# A minibinder against a CoA ligase-like protein

The surface this binder covers combines a helical face, parts of several strands and the loops around them, with acidic side chains lying among nonpolar ones. It belongs to 3-[(3aS,4S,7aS)-7a-methyl-1,5-dioxo-octahydro-1H-inden-4-yl]propanoyl:CoA ligase-like isoform X1 from the nasuta subgroup, and the sequence may represent a single domain.

Target: MIIFQKRERFRTPKDGFTRDFLRFSMKMYYPLEIEEVIARMPEVAEVCVFGIWNEIDGDAAAASVVAKAGCQLTANQVLEFVAENISEDYKQLHAGVQIVSNLAKNLNGKVKRHTVKEEFLKATGQI

Starting binder: DEEAEAMRLLKDERLRFLARWFLRFIRAGIRLPAEQNYEFLMRRARDPRAKELIERFYRRFEAAQ

In silico complex, binder last:
Amino acid sequence: MIIFQKRERFRTPKDGFTRDFLRFSMKMYYPLEIEEVIARMPEVAEVCVFGIWNEIDGDAAAASVVAKAGCQLTANQVLEFVAENISEDYKQLHAGVQIVSNLAKNLNGKVKRHTVKEEFLKATGQI
Amino acid sequence: DEEAEAMRLLKDERLRFLARWFLRFIRAGIRLPAEQNYEFLMRRARDPRAKELIERFYRRFEAAQ
Repeated sequence: MIIFQKRERFRTPKDGFTRDFLRFSMKMYYPLEIEEVIARMPEVAEVCVFGIWNEIDGDAAAASVVAKAGCQLTANQVLEFVAENISEDYKQLHAGVQIVSNLAKNLNGKVKRHTVKEEFLKATGQI
Repeated sequence: DEEAEAMRLLKDERLRFLARWFLRFIRAGIRLPAEQNYEFLMRRARDPRAKELIERFYRRFEAAQ
């Protein structure tokens, strides 16, 4: 009886729900943890965080950030803010920050993290 | 050697983490994170010899671009 109840944990939605996470060694964390911190900056309108995988250490976090209209925002300001507000060394934005005019979105207005990452990699000469 | 020396001189664990990523990005030829990590290291590192070594690593990378 209990064994059949354990089968319920397998009820994975069939739709294309994608779970993104970043990994460093045996530690796992989500882009949202860093995104929520960056979003507290008054100059930030939108943010998307993603991982750039390294075979040795795992993901290095990177961010694409949209400044609010009329605000000045530099990549350095974002890096410093994360350094001051996230204590974990491996959650820092080691793969860089790009200030962009907009983030790619689907028809529902949701940020397309994979597309934003591809645009970042192309703009920085990584692909 | 100089990379090991720089790591020993960066006493802050946060800065050592950053320096490891910086070195990976310069070896891979990836400019944006290399430049941003370099600038962060130069603002935060206190040891003049560590700063000299980090700057030397970055200038070699720039020359090779």

The 65-residue minibinder meets this surface mainly through its second and third helices. Nothing here comes from experiment: all structures and binding effects are computed predictions. Substitutions are always in the binder, and each mutant is built on and compared with the baseline, the best design up to that point.

## 1. Q36F

Binder Gln36, in helix 3, rests against target Leu79 and hydrogen-bonds to the backbone of Val97. Think of Q36F as a large downgrade to predicted binding. No reliable bound arrangement emerges. A phenyl ring cannot replace the amide's hydrogen bond and may be too bulky here.

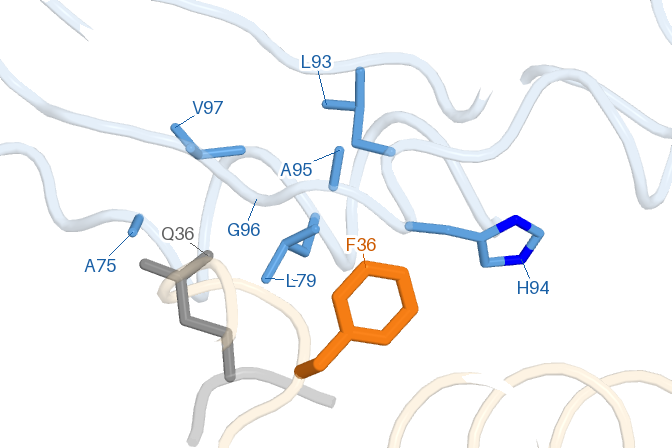
Q36F laid onto the earlier pose near target Leu79 and Val97, with the old side chain gray, the new one orange and target residues blue. Here and below, any dashes link polar atoms that lie close in one sampled model; the description keeps to bonds found in a majority of the models.

## 2. F17R + P33G

Binder Phe17 lies against target Phe24, Asp89, Tyr90 and His94, while binder Pro33 touches Ala95. After F17R + P33G, predicted affinity is much lower, and the binder cannot be placed with confidence. A charge in an aromatic patch or a more flexible helix 3 could be responsible.

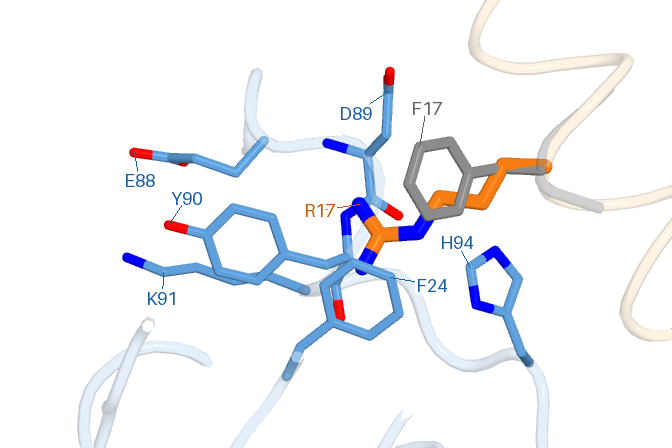
F17R laid onto the earlier pose near target Phe24, Asp89, Tyr90 and His94.

## 3. R14Y + P33L

Binder Arg14 forms a salt bridge with target Asp89 and hydrogen-bonds to the backbone of Ala83, Ile86 and Ser87. Binder Pro33 touches Ala95. Our calculations indicate that R14Y + P33L strongly disfavors complex formation. The binder shifts, with Leu33 reaching target Phe120 and Thr124. Tyr14 lies against Asp89 and Gln92 but loses arginine's polar network, a plausible cost.

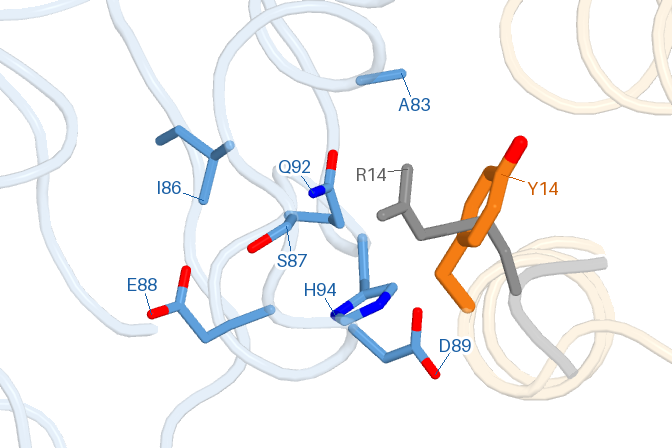
R14Y near target Ala83, Ile86, Ser87 and Asp89.

## 4. F17N + F25Q

Binder Phe17 occupies the patch around target Tyr90 and His94, and binder Phe25 covers Ala95. The F17N + F25Q mutant, set against the baseline, is predicted to be a far weaker binder. Asn17 keeps target Phe24 and hydrogen-bonds to Asp89 but leaves Tyr90 and His94, while Gln25 finds no lasting partner. Small amides probably cover this surface less well than rings.

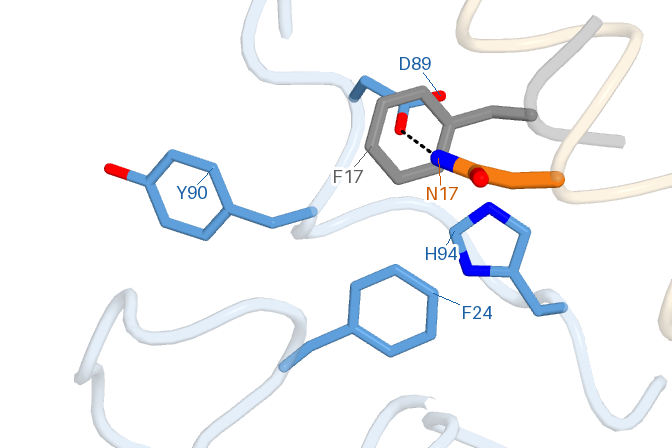
F17N near target Phe24, Asp89, Tyr90 and His94.

## 5. F57M

Binder Phe57, in helix 4, has no persistent contact with the target. With F57M, the modelled complex seems more tightly bound, and this mutant becomes the baseline. Met57 also stays clear of the target, so contacts do not explain the gain. An effect on the binder's own packing is possible.

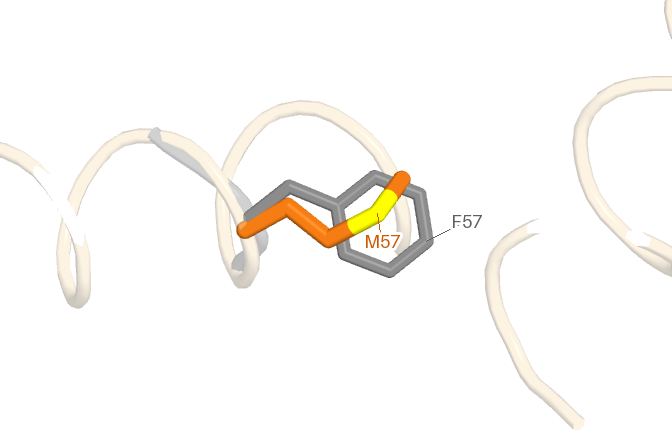
F57M, with the old binder laid onto the new pose and no target residue close enough to draw.

## 6. L18M + F25H

Binder Leu18 touches target His94, and binder Phe25 now meets Phe10 and Ala95. Think of L18M + F25H as an upgrade to predicted binding, and both substitutions are carried forward. Met18 keeps the His94 contact, while His25 only grazes His94 and Ala95. A flexible chain and a smaller, polar ring may fit better, but their contributions cannot be separated.

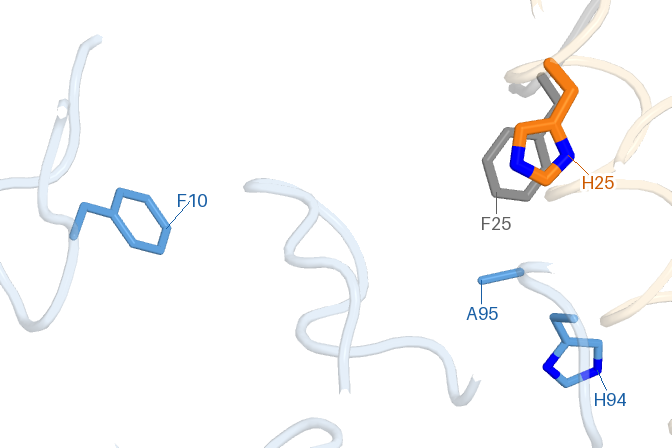
F25H near target Phe10, His94 and Ala95.

## 7. F17H + E39D

Binder Phe17 contacts target Phe24, Asp89, Tyr90 and His94, and binder Glu39 hydrogen-bonds to Asn76. After F17H + E39D, predicted affinity is about the same, so the baseline stands. His17 retains all these partners, suggesting that a flat ring is what the site needs. The shorter Asp39 scarcely reaches Asn76.

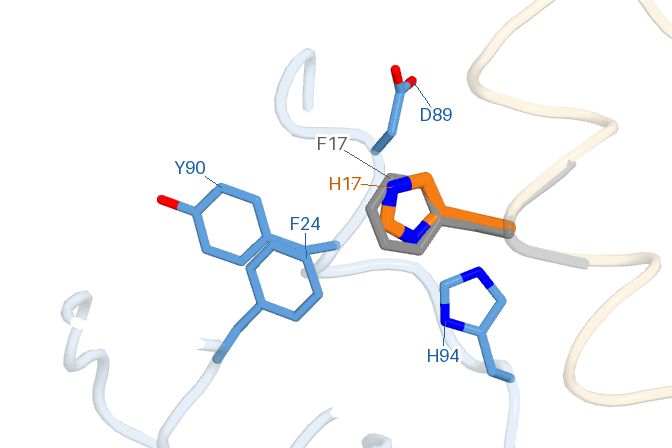
F17H near target Phe24, Asp89, Tyr90 and His94.

## 8. D12S

Binder Asp12 sits in a loop with no regular target partner. Our calculations indicate that D12S is roughly neutral toward complex formation, and it is not kept. Ser12 makes no lasting contact either, as fits a peripheral position.

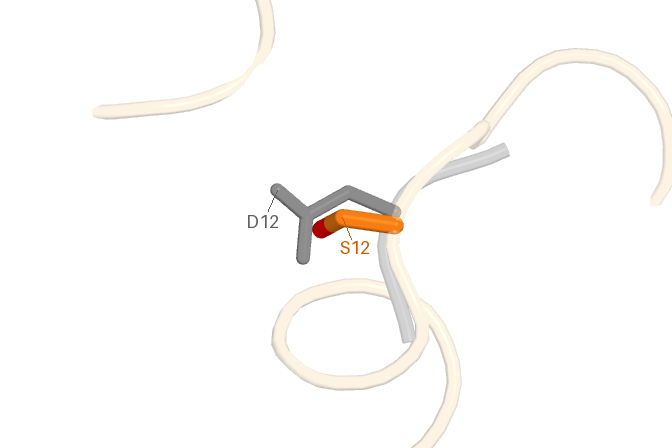
D12S, with no target residue close enough to draw.

## 9. W21D

Binder Trp21, in helix 2, nestles against target Asn54, Ala60 and His94. The W21D mutant is predicted to bind more weakly than the baseline. Asp21 hydrogen-bonds to His94 but gives up Asn54 and Ala60 and brings negative charge close to target Asp57. Lost packing and repulsion probably outweigh the new bond.

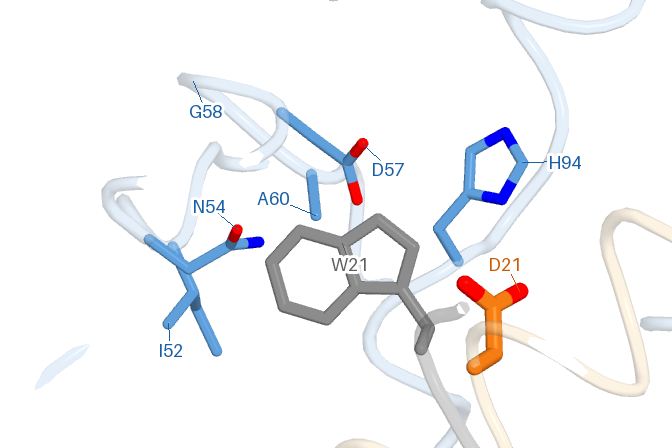
W21D near target Asn54, Asp57, Ala60 and His94.

## 10. L23F

Binder Leu23 belongs to helix 2 but does not consistently touch the target. With L23F, the modelled complex seems about as tightly bound, and the baseline is unchanged. Phe23 also finds no partner, so its added bulk apparently goes unused.

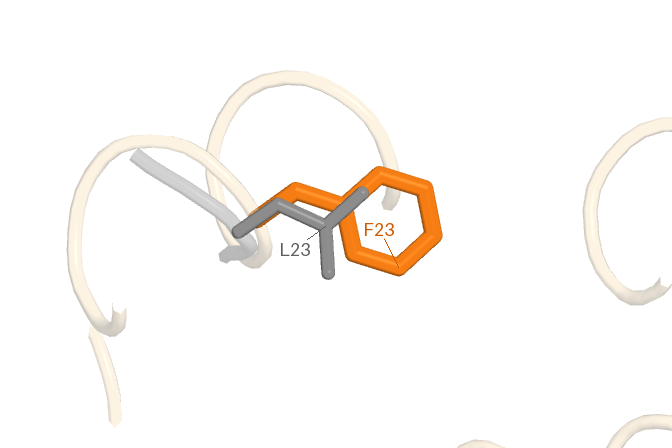
L23F, with no target residue close enough to draw.

## 11. E39Q + R43E

Binder Glu39 and Arg43 both hydrogen-bond to target Asn76, and Arg43 also forms a salt bridge with Glu80. Think of E39Q + R43E as a large downgrade to predicted binding. Gln39 still touches Asn76, but Glu43 now faces the like charge of Glu80. Turning attraction into repulsion is the likelier cause.

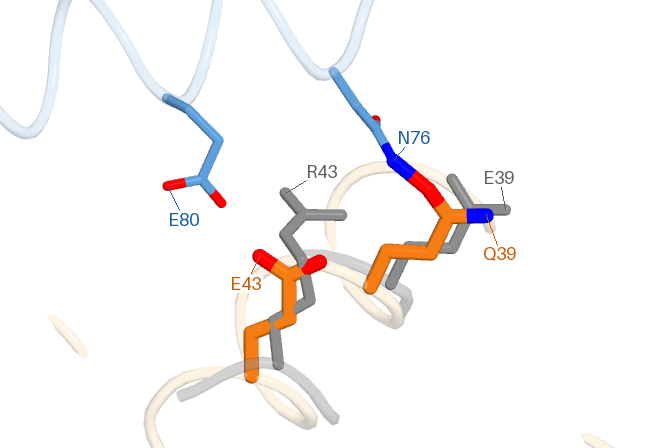
R43E and E39Q near target Asn76 and Glu80.

## 12. H25Q

Binder His25 brushes target His94 and Ala95. After H25Q, predicted affinity is much lower. Gln25 holds no steady contact, and elsewhere binder Arg24 loses its salt bridge to Asp57 and binder Arg43 lets go of Asn76. So light a contact hardly explains so large a loss, though a ring here may help seat the binder.

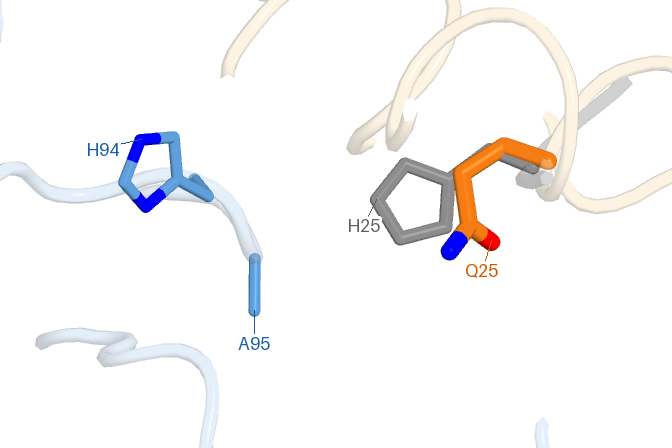
H25Q near target His94 and Ala95.

## 13. R24H + L32E

Binder Arg24 touches target Asn54 and pairs with Asp57, while binder Leu32 rests on Thr124. Our calculations indicate that R24H + L32E favors complex formation, making it the new baseline. His24 merely skims Asn54, and Glu32 skims Gln98 and Thr124. These reduced contacts do not account for the gain, and neither substitution can be credited alone.

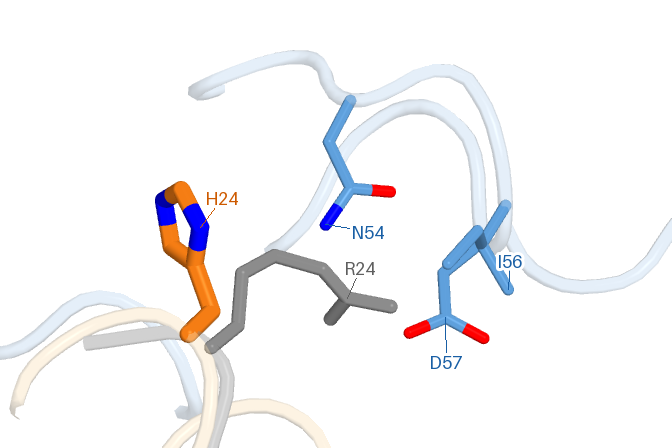
R24H near target Asn54, Ile56 and Asp57.

## 14. R20Q + R43Y

Binder Arg20 and Arg43 form salt bridges with target Asp57 and Glu80, respectively. Set against the baseline, R20Q + R43Y is predicted to be a far weaker binder. Gln20 only grazes Ile56 and Asp57, and Tyr43 hardly meets Glu80. Removing positive charge opposite both acidic sites is the probable cost.

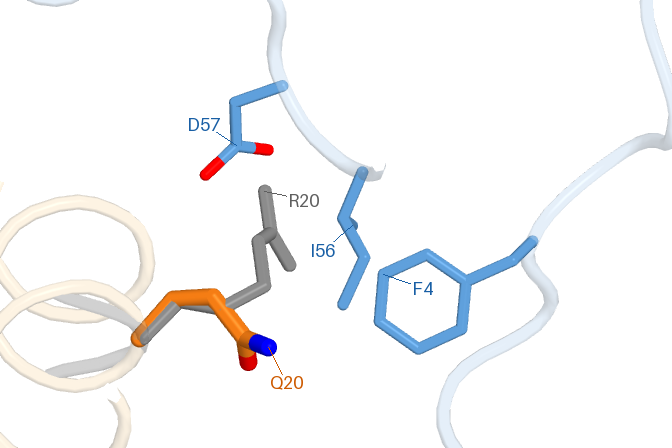
R20Q near target Ile56 and Asp57.

## 15. R20K + P33M

Binder Arg20 lies along target Asp57 and pairs with its charge, while binder Pro33 touches Thr124. With R20K + P33M, the modelled complex seems more loosely bound. Lys20 preserves the salt bridge but not the packing, and Met33 reaches Gly96 and Phe120. Binder Trp21 also loses contact with target Phe24 and Asp57, so either substitution may disturb the fit.

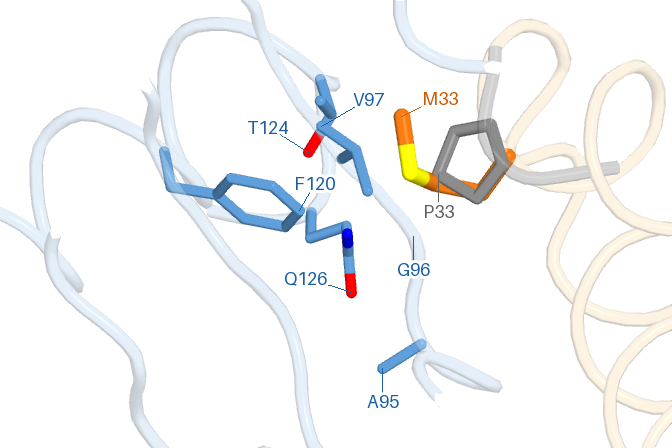
P33M near target Gly96, Phe120 and Thr124.

## 16. E13G + R14Q

Binder Glu13 sits near the like charge of target Asp89, while binder Arg14 pairs with Asp89 and bonds to the nearby backbone. Think of E13G + R14Q as a downgrade to predicted binding. Gly13 removes the repulsion, but Gln14 makes only glancing contacts. Losing the arginine network probably dominates, although glycine may also weaken the helix.

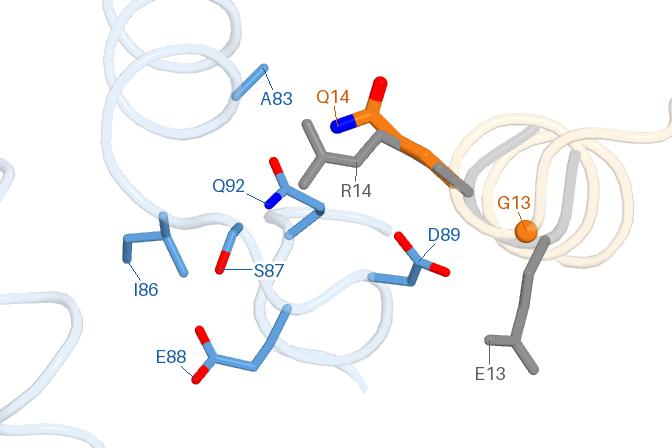
R14Q and E13G near target Ala83, Ile86, Ser87 and Asp89.

## 17. E13R + E39Q

Binder Glu13 remains close to target Asp89, and binder Glu39 now scarcely touches Asn76. After E13R + E39Q, predicted affinity is about the same, and neither is kept. Gln39 rests against Asn76. Arg13 gains a salt bridge to Asp89 but approaches target Lys27, while binder Arg14 loses its bonds to Ile86 and Ser87. These effects may cancel.

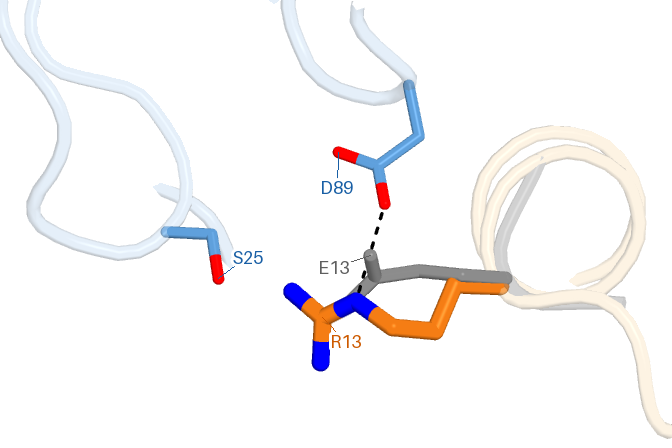
E13R near target Ser25 and Asp89.

## 18. R14L + Q36W

Binder Arg14 engages target Asp89 and the neighboring backbone. Binder Gln36 touches Ala75 and hydrogen-bonds to the backbone of Val97. Our calculations indicate that R14L + Q36W strongly disfavors complex formation, and no dependable pose is found. Leucine cannot make arginine's bonds, and tryptophan probably crowds the site, as phenylalanine may have in mutant 1.

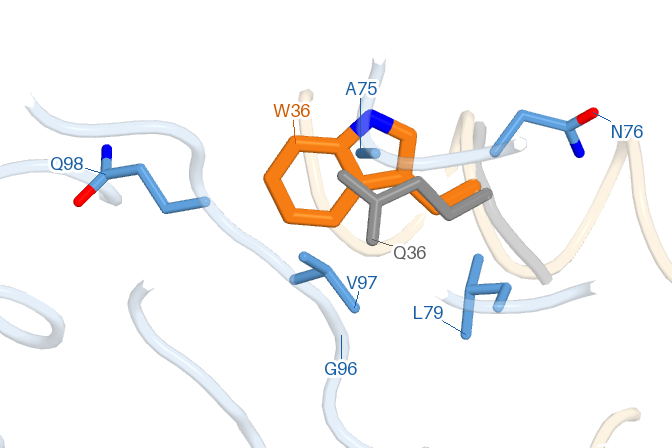
Q36W near target Ala75, Leu79 and Val97.

## The resulting design

The best design is mutant 13, which carries L18M + R24H + F25H + L32E + F57M. It is predicted to bind far better than the starting design, with a confidently modelled interface.

Final binder: DEEAEAMRLLKDERLRFMARWFLHHIRAGIREPAEQNYEFLMRRARDPRAKELIERMYRRFEAAQ

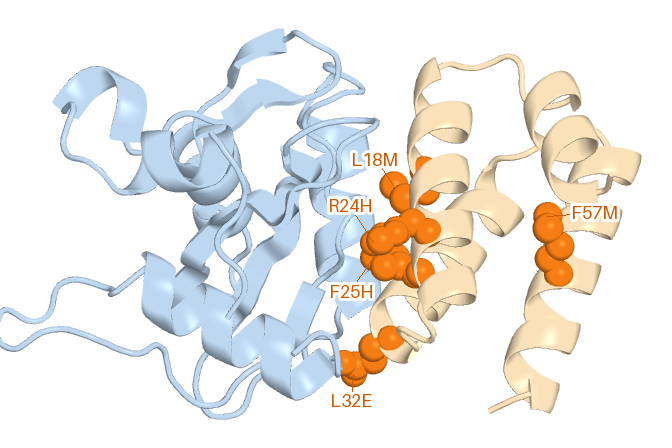
The whole final complex, with the target pale blue, the binder pale orange and side chains that differ from the start as orange spheres.

## What this target wants

The predictions favor positive charge opposite the target's acids: binder Arg14 at Asp89, Arg20 at Asp57, and Arg43 at Glu80, joined by the untested Arg44. They also favor side chains that bond to the target's backbone, notably binder Arg14 and Gln36. The evidence for the arginines comes from paired substitutions, and more charge is not automatically better, since designs without Arg24 or with Arg13 hold up.

Around target His94 and Ala95, the predictions favor rings: phenylalanine or histidine at binder position 17, tryptophan at 21 and histidine at 25, with methionine alongside at 18. Proline is the safest choice at 33, although its replacements were never tested alone. Binder positions 12 and 23 appear tolerant, and methionine is favored at 57, away from the interface.

The changes to avoid, by these predictions, are acids facing target Asp57 or Glu80, bulky aromatics at binder position 36, glutamine at 25, and any loss of the arginine at 14.